Side-chain changes in a minibinder against an IrrE N-terminal-like protein

The target is an IrrE N-terminal-like domain-containing protein from Nocardiaceae, or possibly one domain of it. Its site consists of a proline-rich loop, flanking helical residues that are aromatic or charged, and a neighboring patch where a strand runs into a loop.

Target sequence: MAKSSKWHPWRYIRDHHPHLRVHFVDPAEGSAGHVTRRGIEIDKTCNQAERRSTLTHELTHYERGPVPDHPYFGPREERVVERLTARQLIELDHLVDALLWTRGRVNDDTAEELWVDLEVLETRIQHLTPRERDYVEREITRRQP

Starting binder, 68 residues: MITVAEILEKYFREIGDDRYVLVDDEPERAALRLLRQLRKIALATELSPESTRQYNAIMAAVRRRFPQ

Computed backbone of the complex, before any changes:
Amino acid sequence: MAKSSKWHPWRYIRDHHPHLRVHFVDPAEGSAGHVTRRGIEIDKTCNQAERRSTLTHELTHYERGPVPDHPYFGPREERVVERLTARQLIELDHLVDALLWTRGRVNDDTAEELWVDLEVLETRIQHLTPRERDYVEREITRRQP
Amino acid sequence: MITVAEILEKYFREIGDDRYVLVDDEPERAALRLLRQLRKIALATELSPESTRQYNAIMAAVRRRFPQ
């Protein structure tokens, strides 16, 4: 099967949300990104991988309809967005490739191969469906030298 | 699109002193949907003082129904 390219939220926004503005701002409130009336705001100190991850996260909120801060519904929605974002950032075959490279280890090196931080990688793995988990295990076994 | 005033009128009942309760057979699902609509309105336009008061009344009603 041909290897797919990594997810590019910038290309997606250009193609599907051409009027959605993305701004790089000073960090405030301890969050790397926000959906606002002006568009999406991203902490200007984020490196390239962090920008990709943060923009994907905020785009996921944007497309789902962001929820106002709410002590019950806010954390629920954030957890859903985190799972969906990790799925978008880490395509299943790329996960297999990274795990083969690191000999099955789930660590900072694995995450670096995928251009994500370790928390995103752990989220992706924790929420693999049974079908996805079977696929990953079979592909690792098949492709090990 | 739907206004904050219309949301308040259609989905809430006044219980006195500018307080409201959500009226729906599935209140958790309804509340989430309405909160999304409110955020969408607030992101699309600047709320007037009256719309802000109505927005806050709805938020208070949802907080009373779902405190955590």
């Amino acid at each position: 099967m041909a290897k797919s390219s990594k997810w590019h939220p910038w290309r997606y926004i250009r193609d599907h949300h051409p009027h959605l503005r993305v701004h790089f701002v000073d960090p405030a409130e301890g969050s790397a990104g926000h959906v606002t009336r002006r568009g999406i705001e991203i902490d200007k100190t984020c490196n390239q991988a962090e920008r990709r991850s943060t923009l994907t996260h905020e785009l996921t909120h944007y497309e789902r309809g962001p929820v106002p801060d709410h002590p019950y519904f806010g954390p629920r929605e954030e957890r859903v967005v985190e799972r969906l974002t990790a799925r978008q950032l880490i395509e299943l075959d790329h996960l297999v490739d990274a795990l083969l490279w690191t000999r099955g280890r789930v660590n900072d090196d694995t995450a670096e191969e995928l251009w994500v931080d370790l928390e995103v990688l752990e989220t992706r793995i924790q929420h693999l469906t049974p079908r996805e988990r079977d696929y990953v295990e079979r592909e690792i076994t098949r492709r090990q030298p | 699109m739907i206004t904050v005033a219309e949301i308040l009128e259609k989905y809430f009942r006044e219980i006195g002193d500018d307080r409201y309760v959500l009226v729906d057979d599935e209140p958790e699902r309804a509340a989430l949907r309405l909160l999304r609509q409110l955020r969408k309105i607030a992101l699309a336009t600047e709320l007037s003082p009256e719309s802000t008061r109505q927005y806050n009344a709805i938020m208070a009603a949802v907080r009373r129904r779902f405190p955590q």

Nothing here is measured; every structure and outcome is a computed prediction. Each mutant is made from the best design so far, the incumbent, and compared with it. All changes are in the binder.

1. E28, in binder helix 2, hydrogen-bonds to target Y72, rests against Y72 and F73, and forms a salt bridge with R76. Does E28D give the target a stronger partner than the incumbent? No, the predicted partner is far weaker, and the starting design stays. The mutant cannot be placed reliably on the target. Aspartate keeps the charge but is one carbon shorter, which suggests that reach matters here.

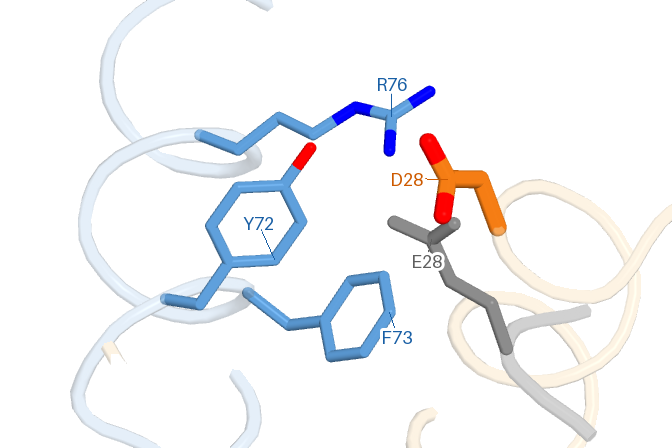
E28D beside target Y72, F73 and R76, with the old side chain gray, the new one orange and target residues blue. Only one of the repeated predictions is pictured each time, with dashes for its possible hydrogen bonds; the text counts only contacts that most of the models share.

2. L43, further along binder helix 2, lies against target V35, T36 and P66. Would L43Q be a gain or a loss for binding? A predicted loss, so leucine stays. The new contacts are uncertain. Glutamine's flexible, polar amide is probably a poorer cover for this partly nonpolar patch.

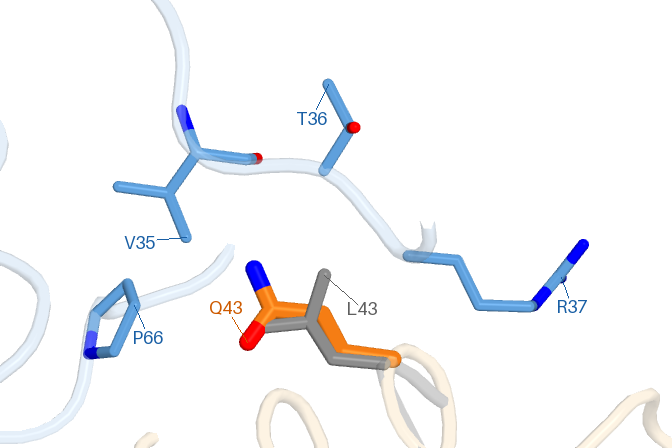
L43Q laid onto the earlier design's pose, with target V35, T36, R37 and P66.

3. R63, in binder helix 3, touches target P71, while F66, in the loop after that helix, sits against target Y72 and F73. Does R63K/F66N help, hurt or make no difference? It hurts predicted binding badly, and neither change is kept. No dependable model of the complex emerges. Lysine preserves the charge, whereas asparagine gives up an aromatic ring, so F66N is the likelier cause, though this mutant cannot separate the two.

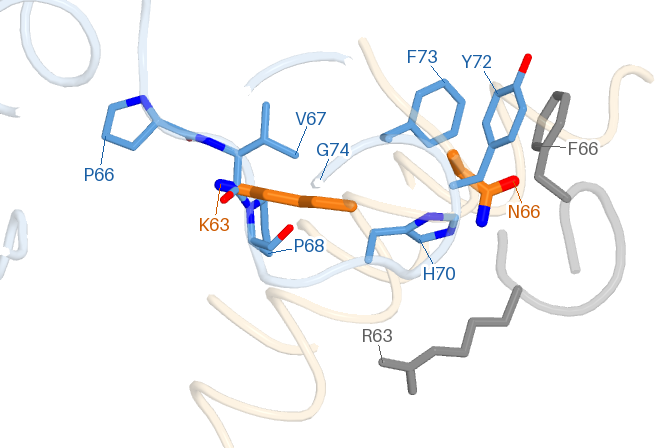
R63K/F66N laid onto the earlier design's pose, with target residues including P68, H70, Y72 and F73.

4. E28A replaces the binder glutamate that meets target Y72, F73 and R76. Before it goes on an order sheet, does it hurt binding? Yes, predicted binding suffers greatly, and the incumbent stands. Where this mutant would sit is unclear. A methyl group can supply neither the hydrogen bond nor the salt bridge, and alanine's liking for helices apparently cannot compensate.

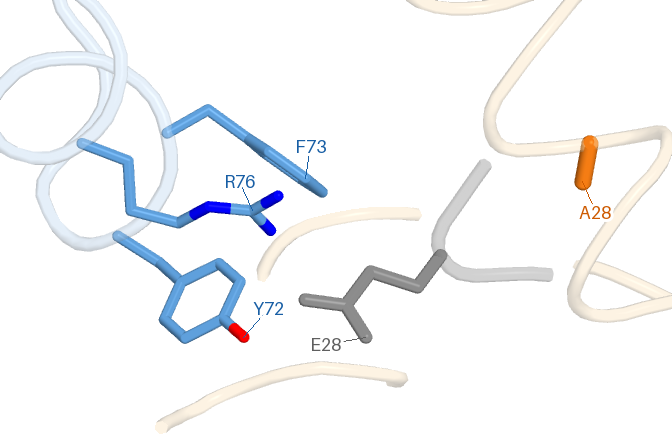
E28A laid onto the earlier design's pose, with target Y72, F73 and R76.

5. Binder F66 leans on target Y72 and F73, and the binder's last residue, Q68, only grazes target P71 and Y72. Does F66V/Q68W bind more tightly or more loosely than the incumbent? Far more loosely, by prediction, so both changes are dropped. The binding arrangement is unresolved. Valine may be too small to span the two target rings, but the bulky tryptophan could also contribute to the loss.

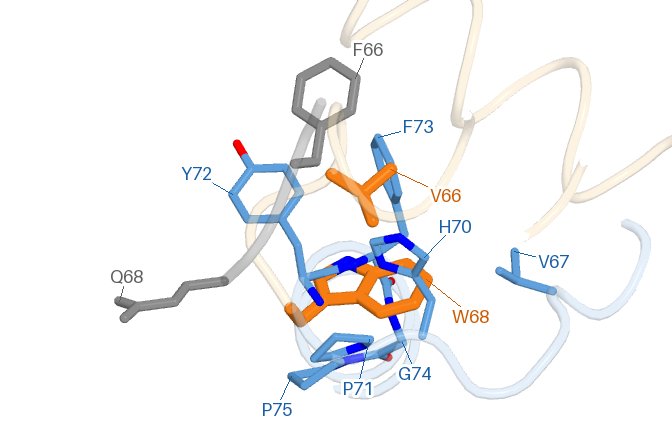
F66V/Q68W laid onto the earlier design's pose, with target residues including H70, P71, Y72 and F73.

6. L43F puts an aromatic ring where the binder's leucine meets target V35, T36 and P66. Does this give the target a stronger partner? No, a weaker one is predicted, and leucine stays again. The ring's contacts cannot be assigned with confidence. Since both glutamine and phenylalanine fall short, shape probably matters here, and hydrophobicity alone seems insufficient.

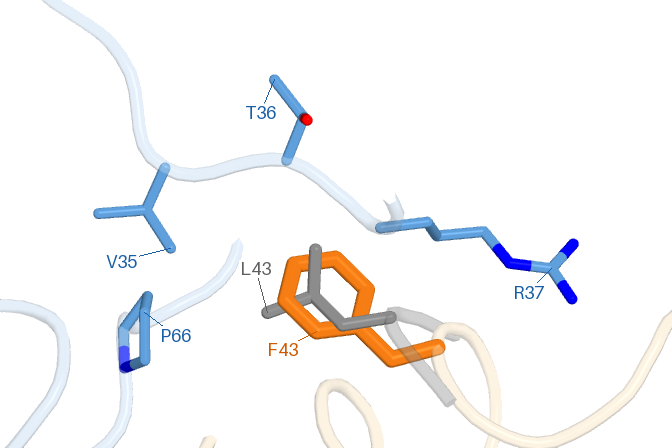
L43F beside target V35, T36, R37 and P66.

7. L34, in binder helix 2, has no lasting contact with the target. Would L34V be a gain or a loss? A predicted gain, and this mutant becomes the incumbent. Valine makes no steady contact either. Elsewhere, binder R36 gains a hydrogen bond to the backbone of target R64 and shifts its packing from target V67 to G65, while binder E28 loses its contact with target F73. The smaller side chain may alter how the helix settles, but the contacts offer no direct explanation.

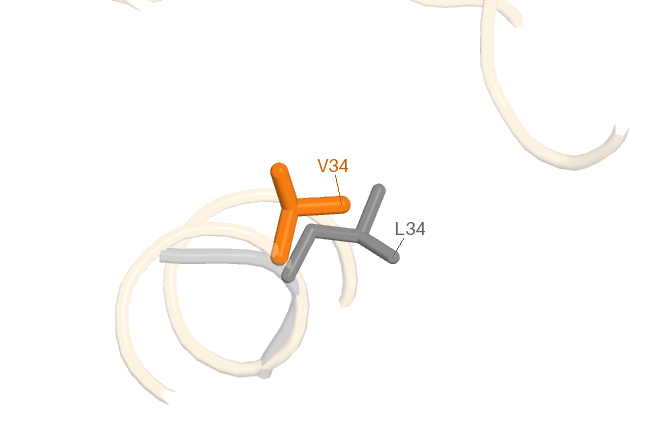
L34V, with no target residue close enough to be drawn.

8. F66T replaces the binder ring that lies against target Y72 and F73. Does it help, hurt or leave binding as it is? It hurts severely in the prediction, so the L34V design stays. The mutant has no trustworthy placement. Here position 66 changes alone, which supports the inference that losing its broad nonpolar face also harms mutants 3 and 5.

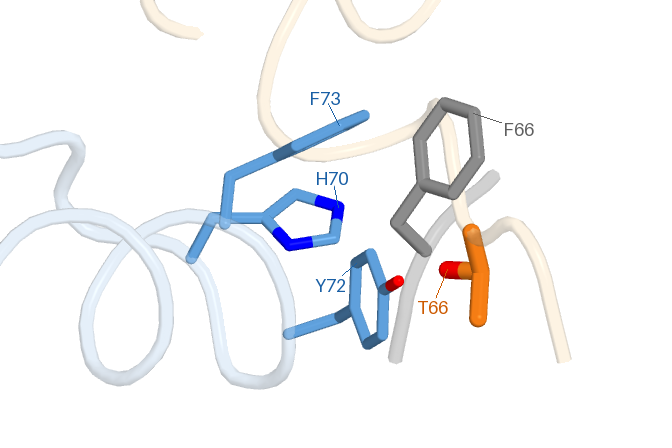
F66T beside target H70, Y72 and F73.

9. A42, in binder helix 2, just brushes target R37. Does A42E hurt binding? No, it is predicted to help greatly, and it joins L34V in the incumbent. The backbone of E42 hydrogen-bonds to target R37. Packing also appears between binder E28 and target F73, binder R36 and target V67, and binder R63 and target P71. A negative charge near the target's arginine is plausibly favorable, although the model shows no salt bridge between them.

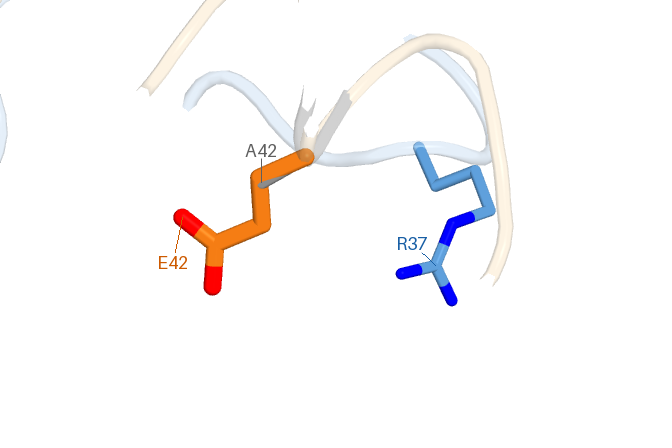
A42E beside target R37.

10. Binder E28 now rests against target Y72, F73 and R76, keeping its hydrogen bond to Y72 and salt bridge with R76. Does E28S bind more tightly or more loosely? The modelled binding is much looser, and glutamate stays. No clear bound arrangement is found. Serine can form hydrogen bonds but is short and uncharged. Taken with aspartate and alanine, it suggests that this position needs an acid on a long enough arm.

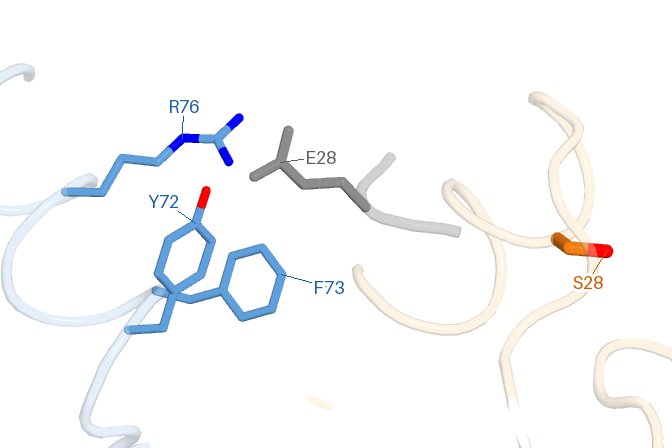
E28S laid onto the earlier design's pose, with target Y72, F73 and R76.

11. Binder E42 hydrogen-bonds through its backbone to target R37, and V62, in binder helix 3, touches target H70 and F73. Does E42R/V62I make a stronger partner? No, a far weaker one is expected, and neither change is carried forward. The new contacts cannot be read reliably. Arginine may repel target R37, or isoleucine may crowd the target's rings; the pair leaves the cause open.

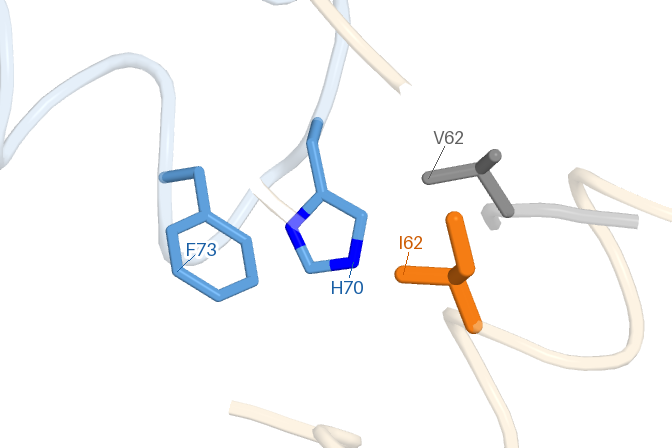
V62I beside target H70 and F73.

12. L32, in binder helix 2, lies against target F73, while binder E42 has its backbone bond to target R37. Would L32V/E42G be a gain or a loss? A large computed loss, leaving the incumbent in place. The mutant's position on the target is uncertain. Valine may fall short of the target's ring, while glycine removes a charge and tends to loosen helices. Either or both could be responsible.

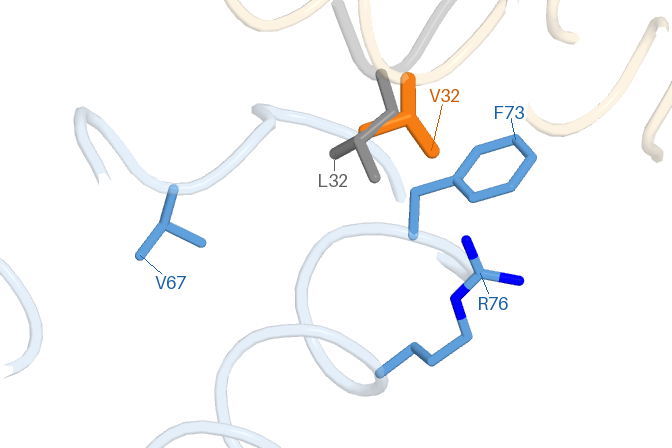
L32V beside target V67, F73 and R76.

13. Binder L43 now touches target V35 and T36, and binder V62 sits against target H70 and F73. Is L43H/V62L helpful, harmful or neutral? It helps predicted binding, and both changes enter the incumbent. H43 keeps the contacts with target V35 and T36 and adds R37. L62 trades the valine's packing for a hydrogen bond from its backbone to target H70. Binder R36 loses contact with target V67, and binder R39 loses a hydrogen bond to the backbone of target V35. Histidine's compact, polar ring may fit where glutamine and phenylalanine do not, but the gain could equally come from leucine.

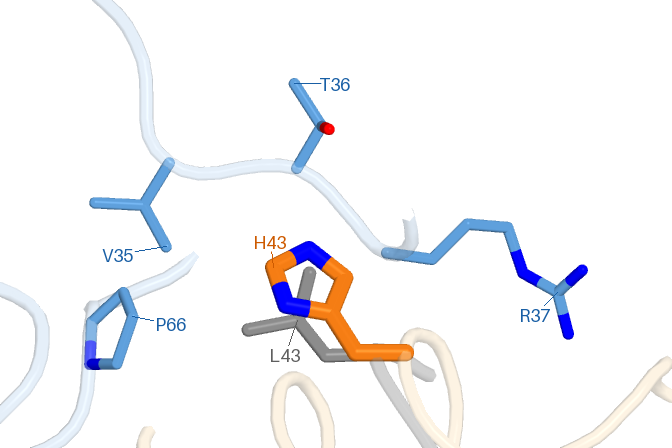
L43H beside target V35, T36, R37 and P66.

14. R36, in binder helix 2, hydrogen-bonds to the backbone of target R64 and G65, touches G65 and forms a salt bridge with E77, though it lies near the like charge of R64. Does R36E hurt binding? Yes, predicted binding suffers heavily, so arginine stays. The resulting complex is too uncertain to interpret. Glutamate cannot donate those hydrogen bonds and would face the acid of target E77, which probably outweighs any attraction to R64.

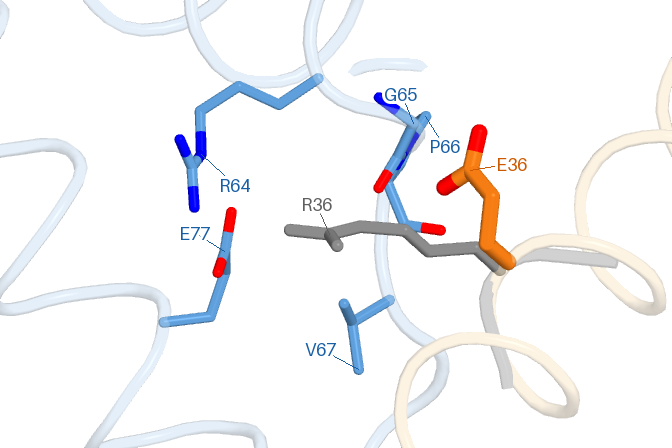
R36E laid onto the earlier design's pose, with target residues including R64, G65 and E77.

15. R36Y replaces the same binder arginine, with its links to target R64, G65 and E77. Does this mutant bind more tightly or more loosely? Far more loosely, the prediction says, and the incumbent holds. Tyrosine finds no well-defined place. Since a neutral residue also fares badly, the loss of arginine's own charge and hydrogen bonds is a likely explanation for both mutants.

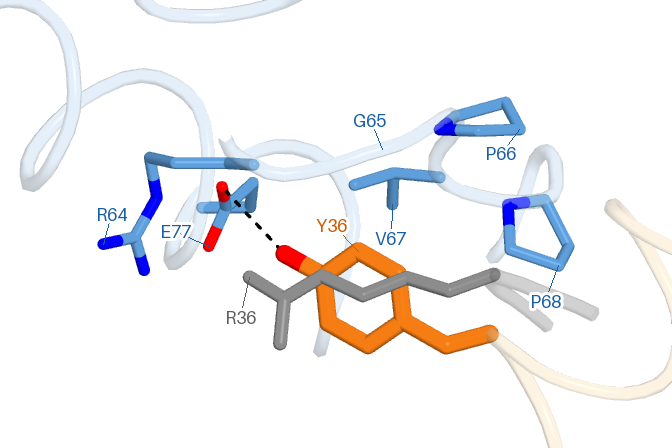
R36Y beside target residues including R64, G65, V67 and E77.

16. L35, in binder helix 2, nestles among target V67, P68, H70 and F73. Does L35Q give the target a stronger partner? No, a much weaker one is predicted, and leucine is retained. No reliable contacts can be given for the mutant. Burying an amide in this largely nonpolar hollow probably costs hydrogen bonds to water without replacing them.

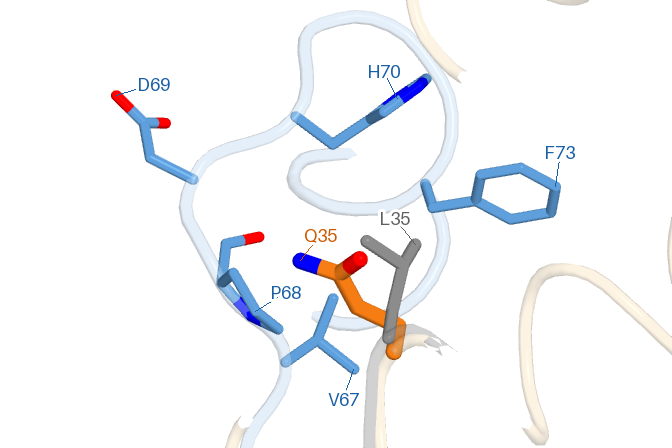
L35Q laid onto the earlier design's pose, with target V67, P68, D69, H70 and F73.

The best design overall is mutant 13, carrying L34V/A42E/L43H/V62L. It is predicted to bind far better than the start, and its interface is modelled with confidence.

Final sequence: MITVAEILEKYFREIGDDRYVLVDDEPERAALRVLRQLRKIEHATELSPESTRQYNAIMAALRRRFPQ

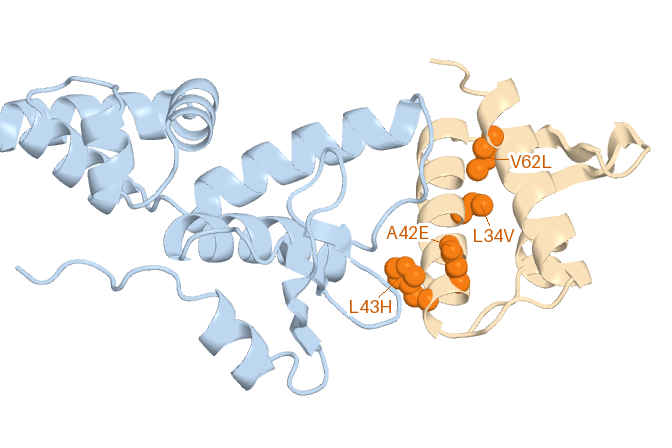
The whole final complex, with the target pale blue, the binder pale orange and side chains that differ from the start as orange spheres.

The predictions favor a binder that covers the target's proline-rich loop and the rings of Y72 and F73 with nonpolar side chains. Binder L35 and F66 have the clearest support, since a single polar replacement at either brings a large predicted loss. Binder A31, L32 and M59 extend this surface, and R39 and R63 lie against target prolines, though none of these is tested alone. Two charged binder residues appear just as important: glutamate at 28, reaching target Y72 and R76, and arginine at 36, reaching target E77 and the backbone of R64 and G65.

Near target R37, the predictions favor glutamate over alanine at binder position 42, although in the final model it is binder H43, T45 and E46 that contact that arginine. They also favor valine at binder position 34, which has no steady target contact, and histidine at 43 together with leucine at 62. They argue against shortening binder E28, making position 36 acidic or aromatic, putting an amide at 35, removing the ring at 66, or using glutamine or phenylalanine at 43.